# Design review of a minibinder against Caldisphaera Gar1

The target was the H/ACA RNA-protein complex protein Gar1 from Caldisphaera.

Target sequence: MYNKKGEVLLPVPSNKKLELLGKPRNIIFNYILVNIENKGLKLKINSNVYDSKFNLIGKISDIIGNVNKPYAVVKLSKDKINMNDVFFVEVKRYWNRYHKR

Starting binder sequence: MINELYIDGELVEVDVPDGLTVKEINQFVLDYLKKNGIIPKNMTQKESEKKYKKETLYMLAQQ

All structures and binding effects described here were computed, and none was measured.

## The second helix and the target's strands

The first candidate changed the binder's Glu4 to Asp, Lys53 to Arg, Ala61 to Pro and Gln63 to Leu. If tested, it would be expected to come out far behind the template, meaning the best design so far, here the starting binder. Leu63 could not keep the glutamine's hydrogen bond to target Arg25, and binder Tyr58 lost its hold on target Asp62 and Ile64. Proline may have distorted the second helix, although its effect was not isolated.

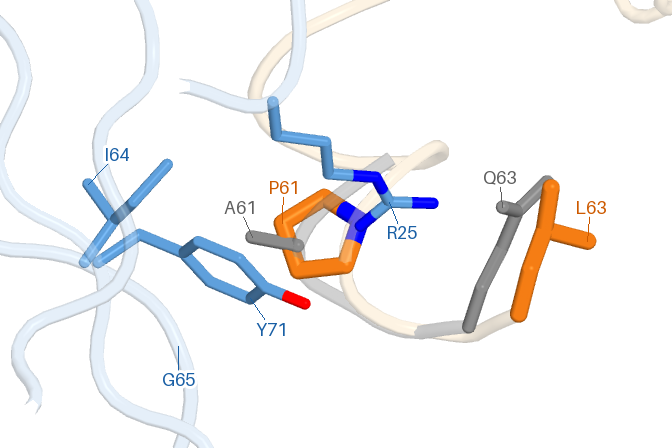
Ala61 to Pro and Gln63 to Leu, with old side chains in gray, new ones in orange, and target Arg25, Ile64, Gly65 and Tyr71 in blue. In every panel, a dashed line is a polar contact in that particular model; some don't hold up in repeat predictions, and the text doesn't count them.

The candidate with Tyr58 to Asp alone behaved in the predictions as a severely compromised binder. From the second helix, the tyrosine had hydrogen-bonded to target Asp62 and rested against target Ile64. Aspartate made no lasting contact, and binder Leu60 also lost its interactions. A short acidic side chain probably could neither cover the isoleucine nor pair with another carboxylate.

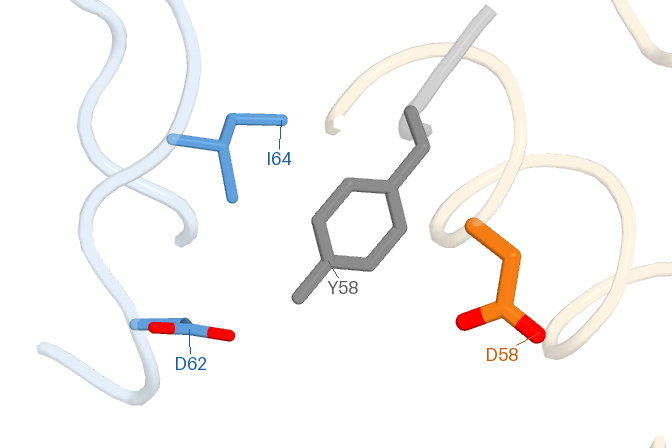
Tyr58 to Asp, beside target Asp62 and Ile64.

## Around the target's Phe29 loop

For the candidate combining Leu5 to Met, Ile25 to Met, Asn26 to Glu and Ser48 to Phe, the predicted strength of binding shrank. In the first helix, binder Asn26 had bonded to the backbone of target Phe29, whereas glutamate bonded to that of target Asn30. Met5 added contact with target Ile28, but binder Val22 left target Ile27 and Leu76, and binder Thr21 lost its bond to target Asp79. These losses may have outweighed the gains.

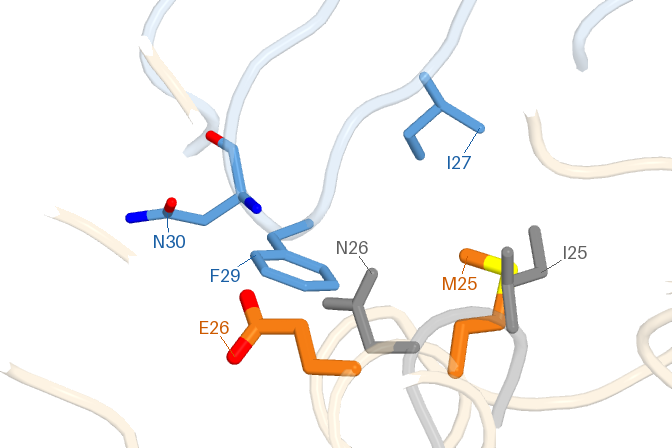
Asn26 to Glu and Ile25 to Met, near target Ile27, Phe29 and Asn30.

All told, the Glu49 to Met candidate was predicted to bind the target more weakly. Either side chain lay against target Phe29 from the second helix, so the local contact did not explain the decline. Farther along, binder Tyr58 lost target Asp62 and Ile64, and the Leu60 backbone lost its bond to target Arg25, suggesting that the helix had shifted.

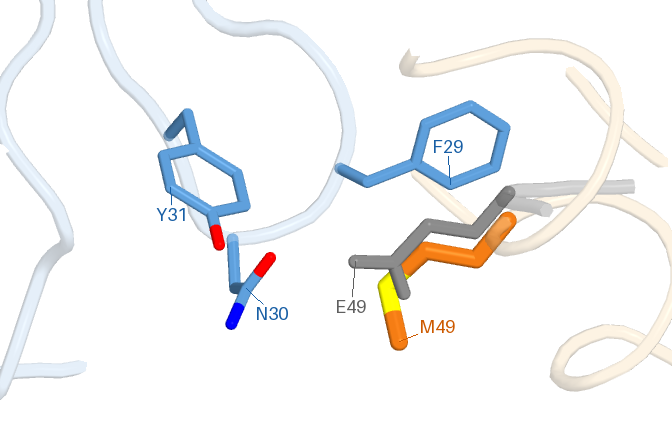
Glu49 to Met, with target Phe29, Asn30 and Tyr31.

Given Glu49 to Gln, Lys53 to Asn, Leu57 to Tyr and Tyr58 to Asn, all in the second helix, the model expected greatly diminished binding. The binder could not be placed reliably, leaving its new contacts unknown. The original residues had covered a stretch from target Phe29 to Ile64, with Leu57 against target Ile28 and Val73, and this largely nonpolar fit was plausibly disrupted.

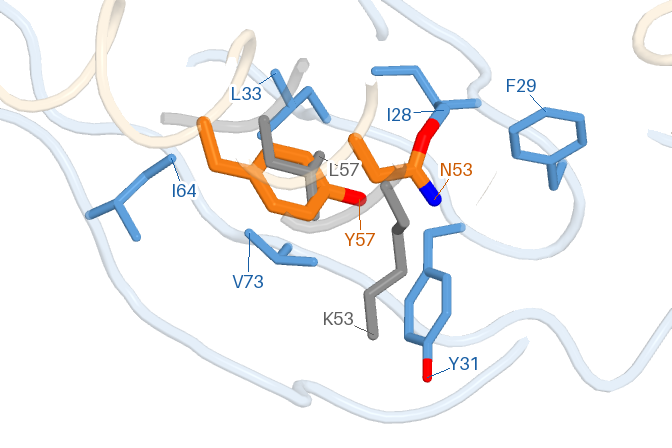
Leu57 to Tyr and Lys53 to Asn, with target Ile28, Phe29, Tyr31, Leu33, Ile64 and Val73.

## The margins near target Ile27 and Met83

Upon changing Asp15 to Glu, Ile25 to Leu and Asn42 to Asp, the complex was predicted to form more readily, and this candidate became the template. The contacts offered no explanation. Position 15 in the second strand and position 42 in a loop had no stable target contact before or after, while position 25 still only grazed target Ile27. Binder Asn3 even lost its bond to that residue's backbone.

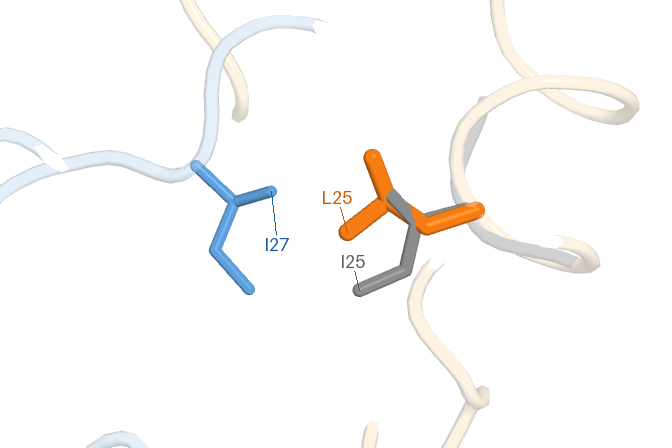
Ile25 to Leu, beside target Ile27.

If Met1 to Leu were tested, it should, by the prediction, come out behind the new template. Neither side chain held a steady contact with the target from the start of the first strand, so the cause remained unclear. Methionine stayed.

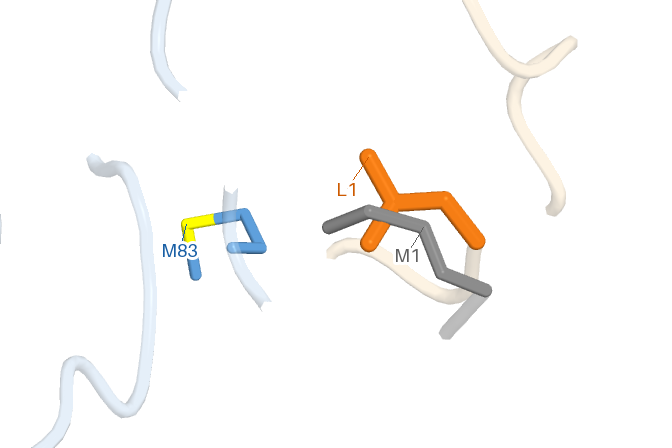
Met1 to Leu, with target Met83.

## The helical face, from target Phe29 to Ile64

The Lys53 to Tyr candidate behaved in the model as a binder roughly equivalent to the template and was not carried forward. Tyrosine lay against target Phe29 and Tyr31 as lysine had, suggesting that these rings accepted either another ring or lysine's hydrocarbon stem. Elsewhere, binder Glu49 gained a bond to target Asn30, while binder Val22 lost contact with target Ile27.

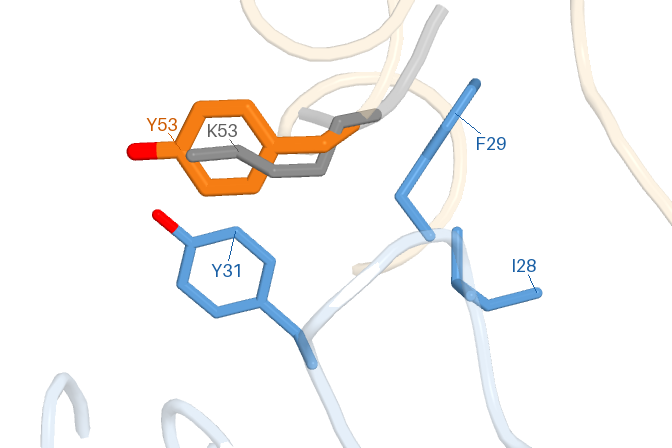
Lys53 to Tyr, with target Ile28, Phe29 and Tyr31.

For the candidate with Ser48 to Tyr, Thr56 to Phe and Ala61 to Val, computed binding strength fell sharply. Each replacement enlarged a second-helix side chain. Phe56 additionally reached target Phe29, and Val61 added target Leu33 and Gly65. However, binder Leu5 and Tyr52 came away from target Phe29, and binder Leu60 from target Ile28. The extra bulk may have displaced neighbors that already fitted.

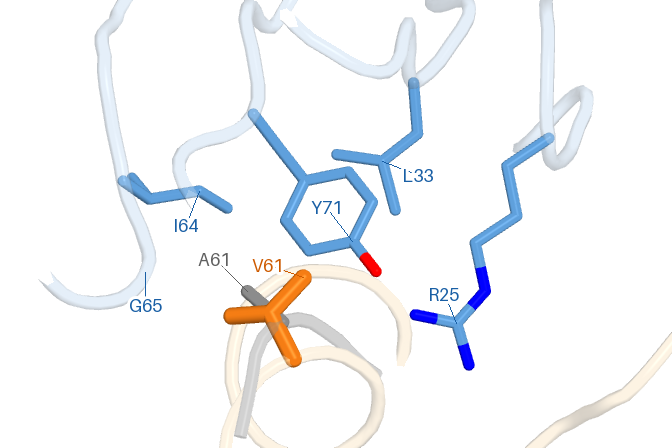
Ala61 to Val, among target Arg25, Leu33, Ile64, Gly65 and Tyr71.

Overall, the candidate carrying Lys23 to Phe, Ser48 to Met and Glu49 to Gln was predicted to bind about as strongly as the template, which was retained. Position 23 in the first helix kept its bond to target Asp79, consistent with that bond using the binder's backbone. Met48 and Gln49 stayed against target Phe29, and the glutamine added a hydrogen bond to target Asn30 without evident net benefit.

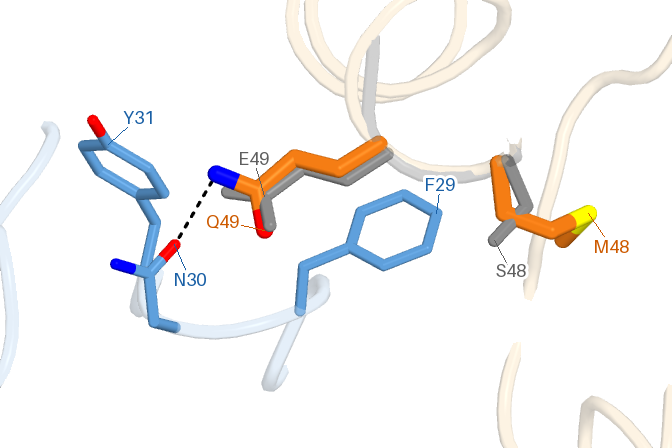
Glu49 to Gln and Ser48 to Met, beside target Phe29, Asn30 and Tyr31.

Given Leu25 to Ile, Tyr52 to His, Tyr58 to Trp and Leu60 to Ile, the model expected much weaker binding. Tryptophan kept neither of the tyrosine's partners, target Asp62 and Ile64, so an aromatic ring alone seemed insufficient at position 58. Ile60 lost the backbone bond to target Arg25 and exchanged packing against target Asn26 and Ile28 for Arg25, Leu33 and Tyr71. The blame could not be divided among the replacements.

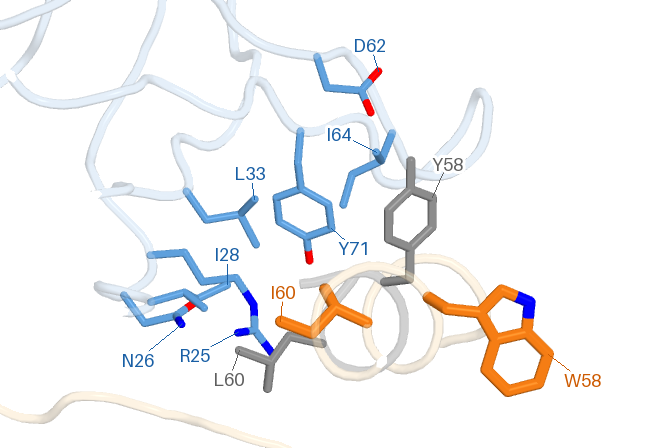
Leu60 to Ile and Tyr58 to Trp, with target Arg25, Asn26, Ile28, Leu33, Asp62, Ile64 and Tyr71.

Upon changing Glu4 to Arg, Lys53 to Glu and Tyr58 to Asn, the modelled complex formed far less readily. Position 4 touched the target only lightly before and after, and Glu53 remained against target Phe29 and Tyr31. The clearest loss was at position 58, where asparagine was probably too short to reach target Asp62 and Ile64. The charge reversals may also have contributed.

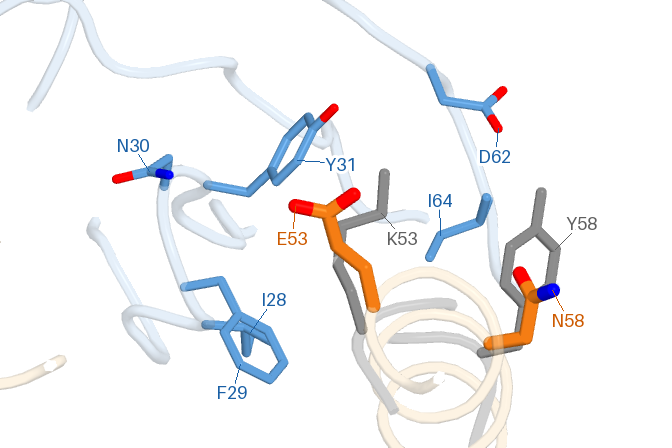
Lys53 to Glu and Tyr58 to Asn, with target Ile28, Phe29, Asn30, Tyr31, Asp62 and Ile64.

If Glu49 to Lys, Tyr58 to Arg and Ala61 to Val were tested together, the candidate would be expected to trail far behind the template. Lys49 gained a bond to target Asn30 and Val61 again touched more of the target, but Arg58 found no stable partner. A charge complementary to target Asp62 apparently could not substitute for the tyrosine's geometry in this combination.

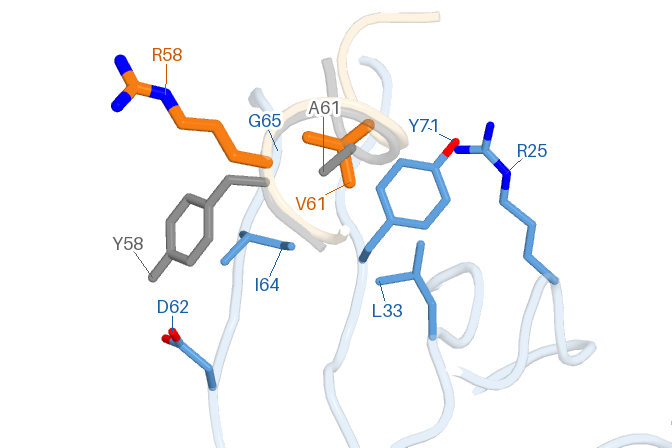
Ala61 to Val and Tyr58 to Arg, with target Arg25, Leu33, Asp62, Ile64, Gly65 and Tyr71.

The Leu60 to Pro candidate behaved computationally as a badly compromised binder. Leucine had nestled against target Asn26 and Ile28 while its backbone bonded to target Arg25. Proline merely brushed that arginine, and neighboring Ala61 lost contact with target Ile64. Since proline lacks the amide hydrogen used in helical bonding, it probably deformed the helix end as well as removing packing.

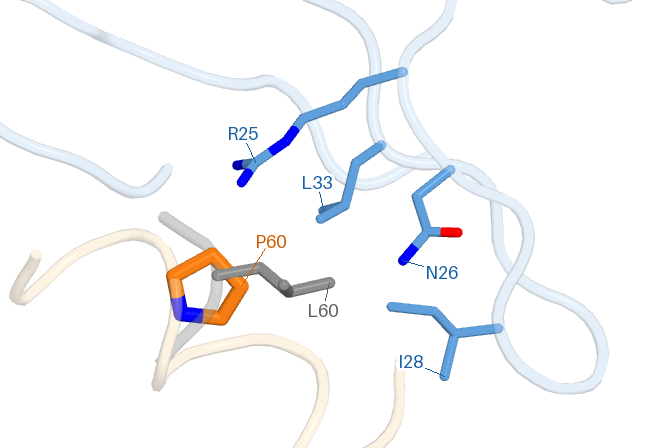
Leu60 to Pro, beside target Arg25, Asn26, Ile28 and Leu33.

For the candidate with Gly19 to Ser, Asn26 to Phe, Tyr52 to Glu and Leu60 to Tyr, predicted binding strength dropped steeply. No dependable bound arrangement emerged, so any explanation was tentative. Phenylalanine could not supply binder Asn26's side-chain bond to the backbone of target Phe29, and glutamate put a charge where Tyr52 had met that same residue.

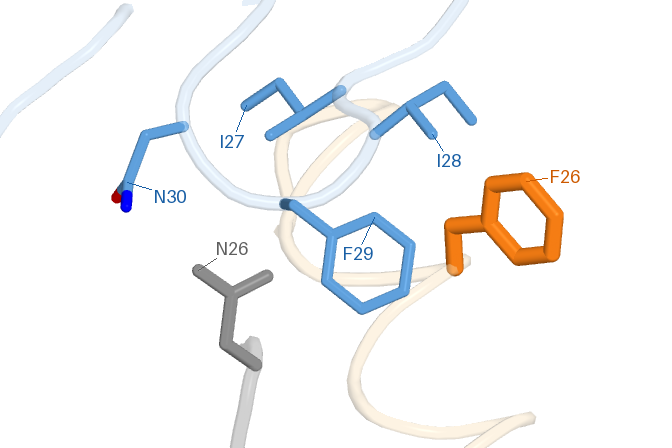
Asn26 to Phe, with the candidate overlaid on the template's pose beside target Ile27, Ile28, Phe29 and Asn30.

## The target's Ile27, Ile28 and Phe29

On balance, the Asn3 to Val candidate was predicted to bind the target more strongly, and it became the template. In the preceding template, this first-strand asparagine had only skimmed target Ile27, whereas valine settled against both Ile27 and Ile28. A nonpolar, beta-branched residue probably suited both its own strand and these isoleucines. Binder Met1 also reached target Met83, and the Glu4 backbone bonded to target Asn26, although some packing from the helices was lost.

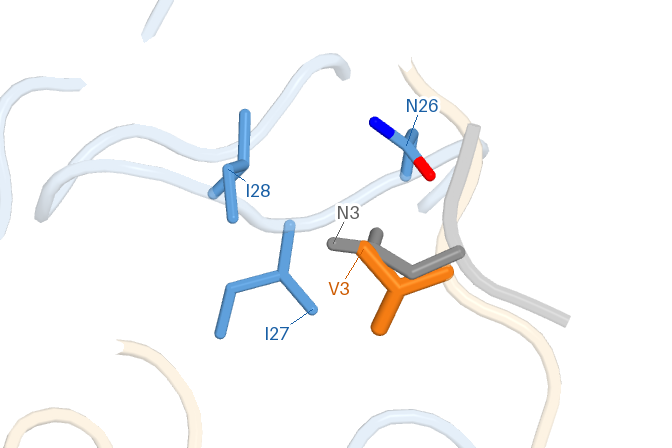
Asn3 to Val, beside target Asn26, Ile27 and Ile28.

Given Ser48 to Leu, the model expected essentially unaltered binding, and the template stood. Leucine turned a glancing contact between this second-helix position and target Phe29 into fuller packing. Binder Val22 meanwhile lost contact with target Ile81, which may have offset any gain.

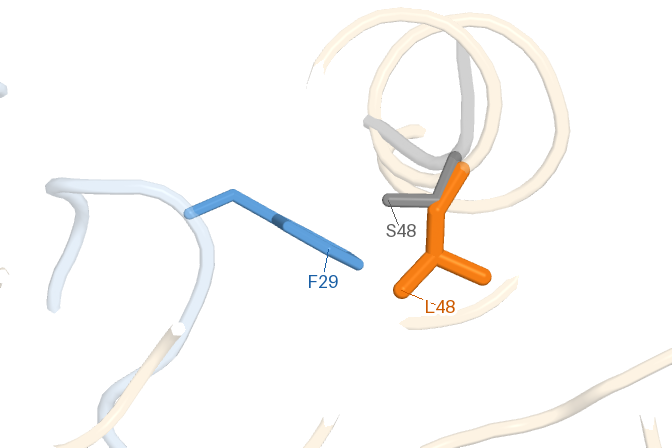
Ser48 to Leu, beside target Phe29.

Upon changing Lys41 to Asp, Gln45 to Met, Ser48 to Leu and Gln62 to Ser, the complex was predicted to form more readily, and all four replacements were kept. Gln45 in the second helix had made no lasting contact, but methionine joined Leu48 against target Phe29, and binder Lys53 gained a hydrogen bond to target Tyr31. Positions 41 and 62 still had no steady partners. Better nonpolar cover of the phenylalanine was a plausible cause, but Leu48 alone had been neutral and Met45 was never tried separately.

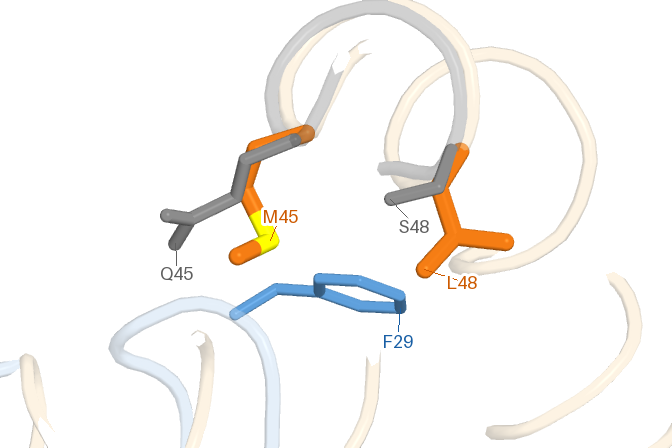
Ser48 to Leu and Gln45 to Met, beside target Phe29.

## The whole interface

That candidate was the best overall and was predicted to bind far better than the starting design. It carried Asn3 to Val, Asp15 to Glu, Ile25 to Leu, Lys41 to Asp, Asn42 to Asp, Gln45 to Met, Ser48 to Leu and Gln62 to Ser.

Final binder sequence: MIVELYIDGELVEVEVPDGLTVKELNQFVLDYLKKNGIIPDDMTMKELEKKYKKETLYMLASQ

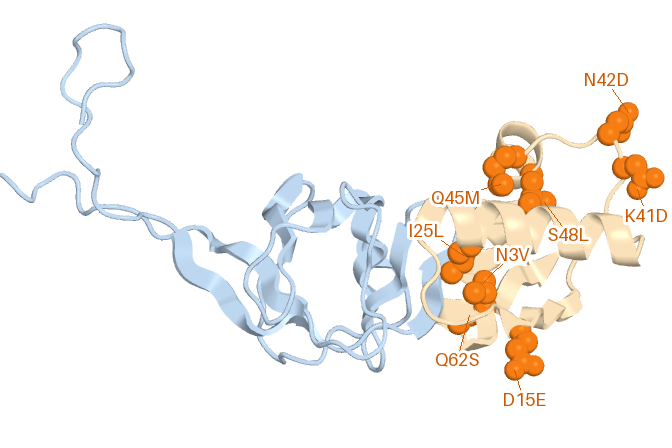
The final complex, with the target in pale blue, the binder in pale orange and side chains that differ from the start as orange spheres.

The predictions favored nonpolar cover over the target's Ile27, Ile28 and Phe29. Valine at binder position 3 met the isoleucines and was the only replacement to improve predicted binding on its own. Binder Leu5, Met45, Leu48, Glu49 and Lys53 surrounded the phenylalanine. Position 48 accepted serine or leucine and position 53 lysine or tyrosine, whereas position 49 did better with glutamate than methionine.

Farther along the second helix, the favored arrangement had leucines at 57 and 60 against target Leu33, a small alanine at 61 against target Ile64 and Tyr71, and tyrosine at 58 spanning target Asp62 and Ile64. Polar contacts completed the interface: binder Glu4 and Gln63 engaged target Arg25, binder Asn26 bonded to the backbone of target Phe29, and the backbones of binder Val22 and Lys23 held target Asp79.

The predictions argued against replacing Tyr58 or putting proline near the end of the second helix, since every candidate that did either fared far worse. They also disfavored enlarging Ala61 or replacing binder Asn26, though only on evidence from combined replacements. Added hydrophobic contact was favored where it left the tyrosine and its helical neighbors seated on the target.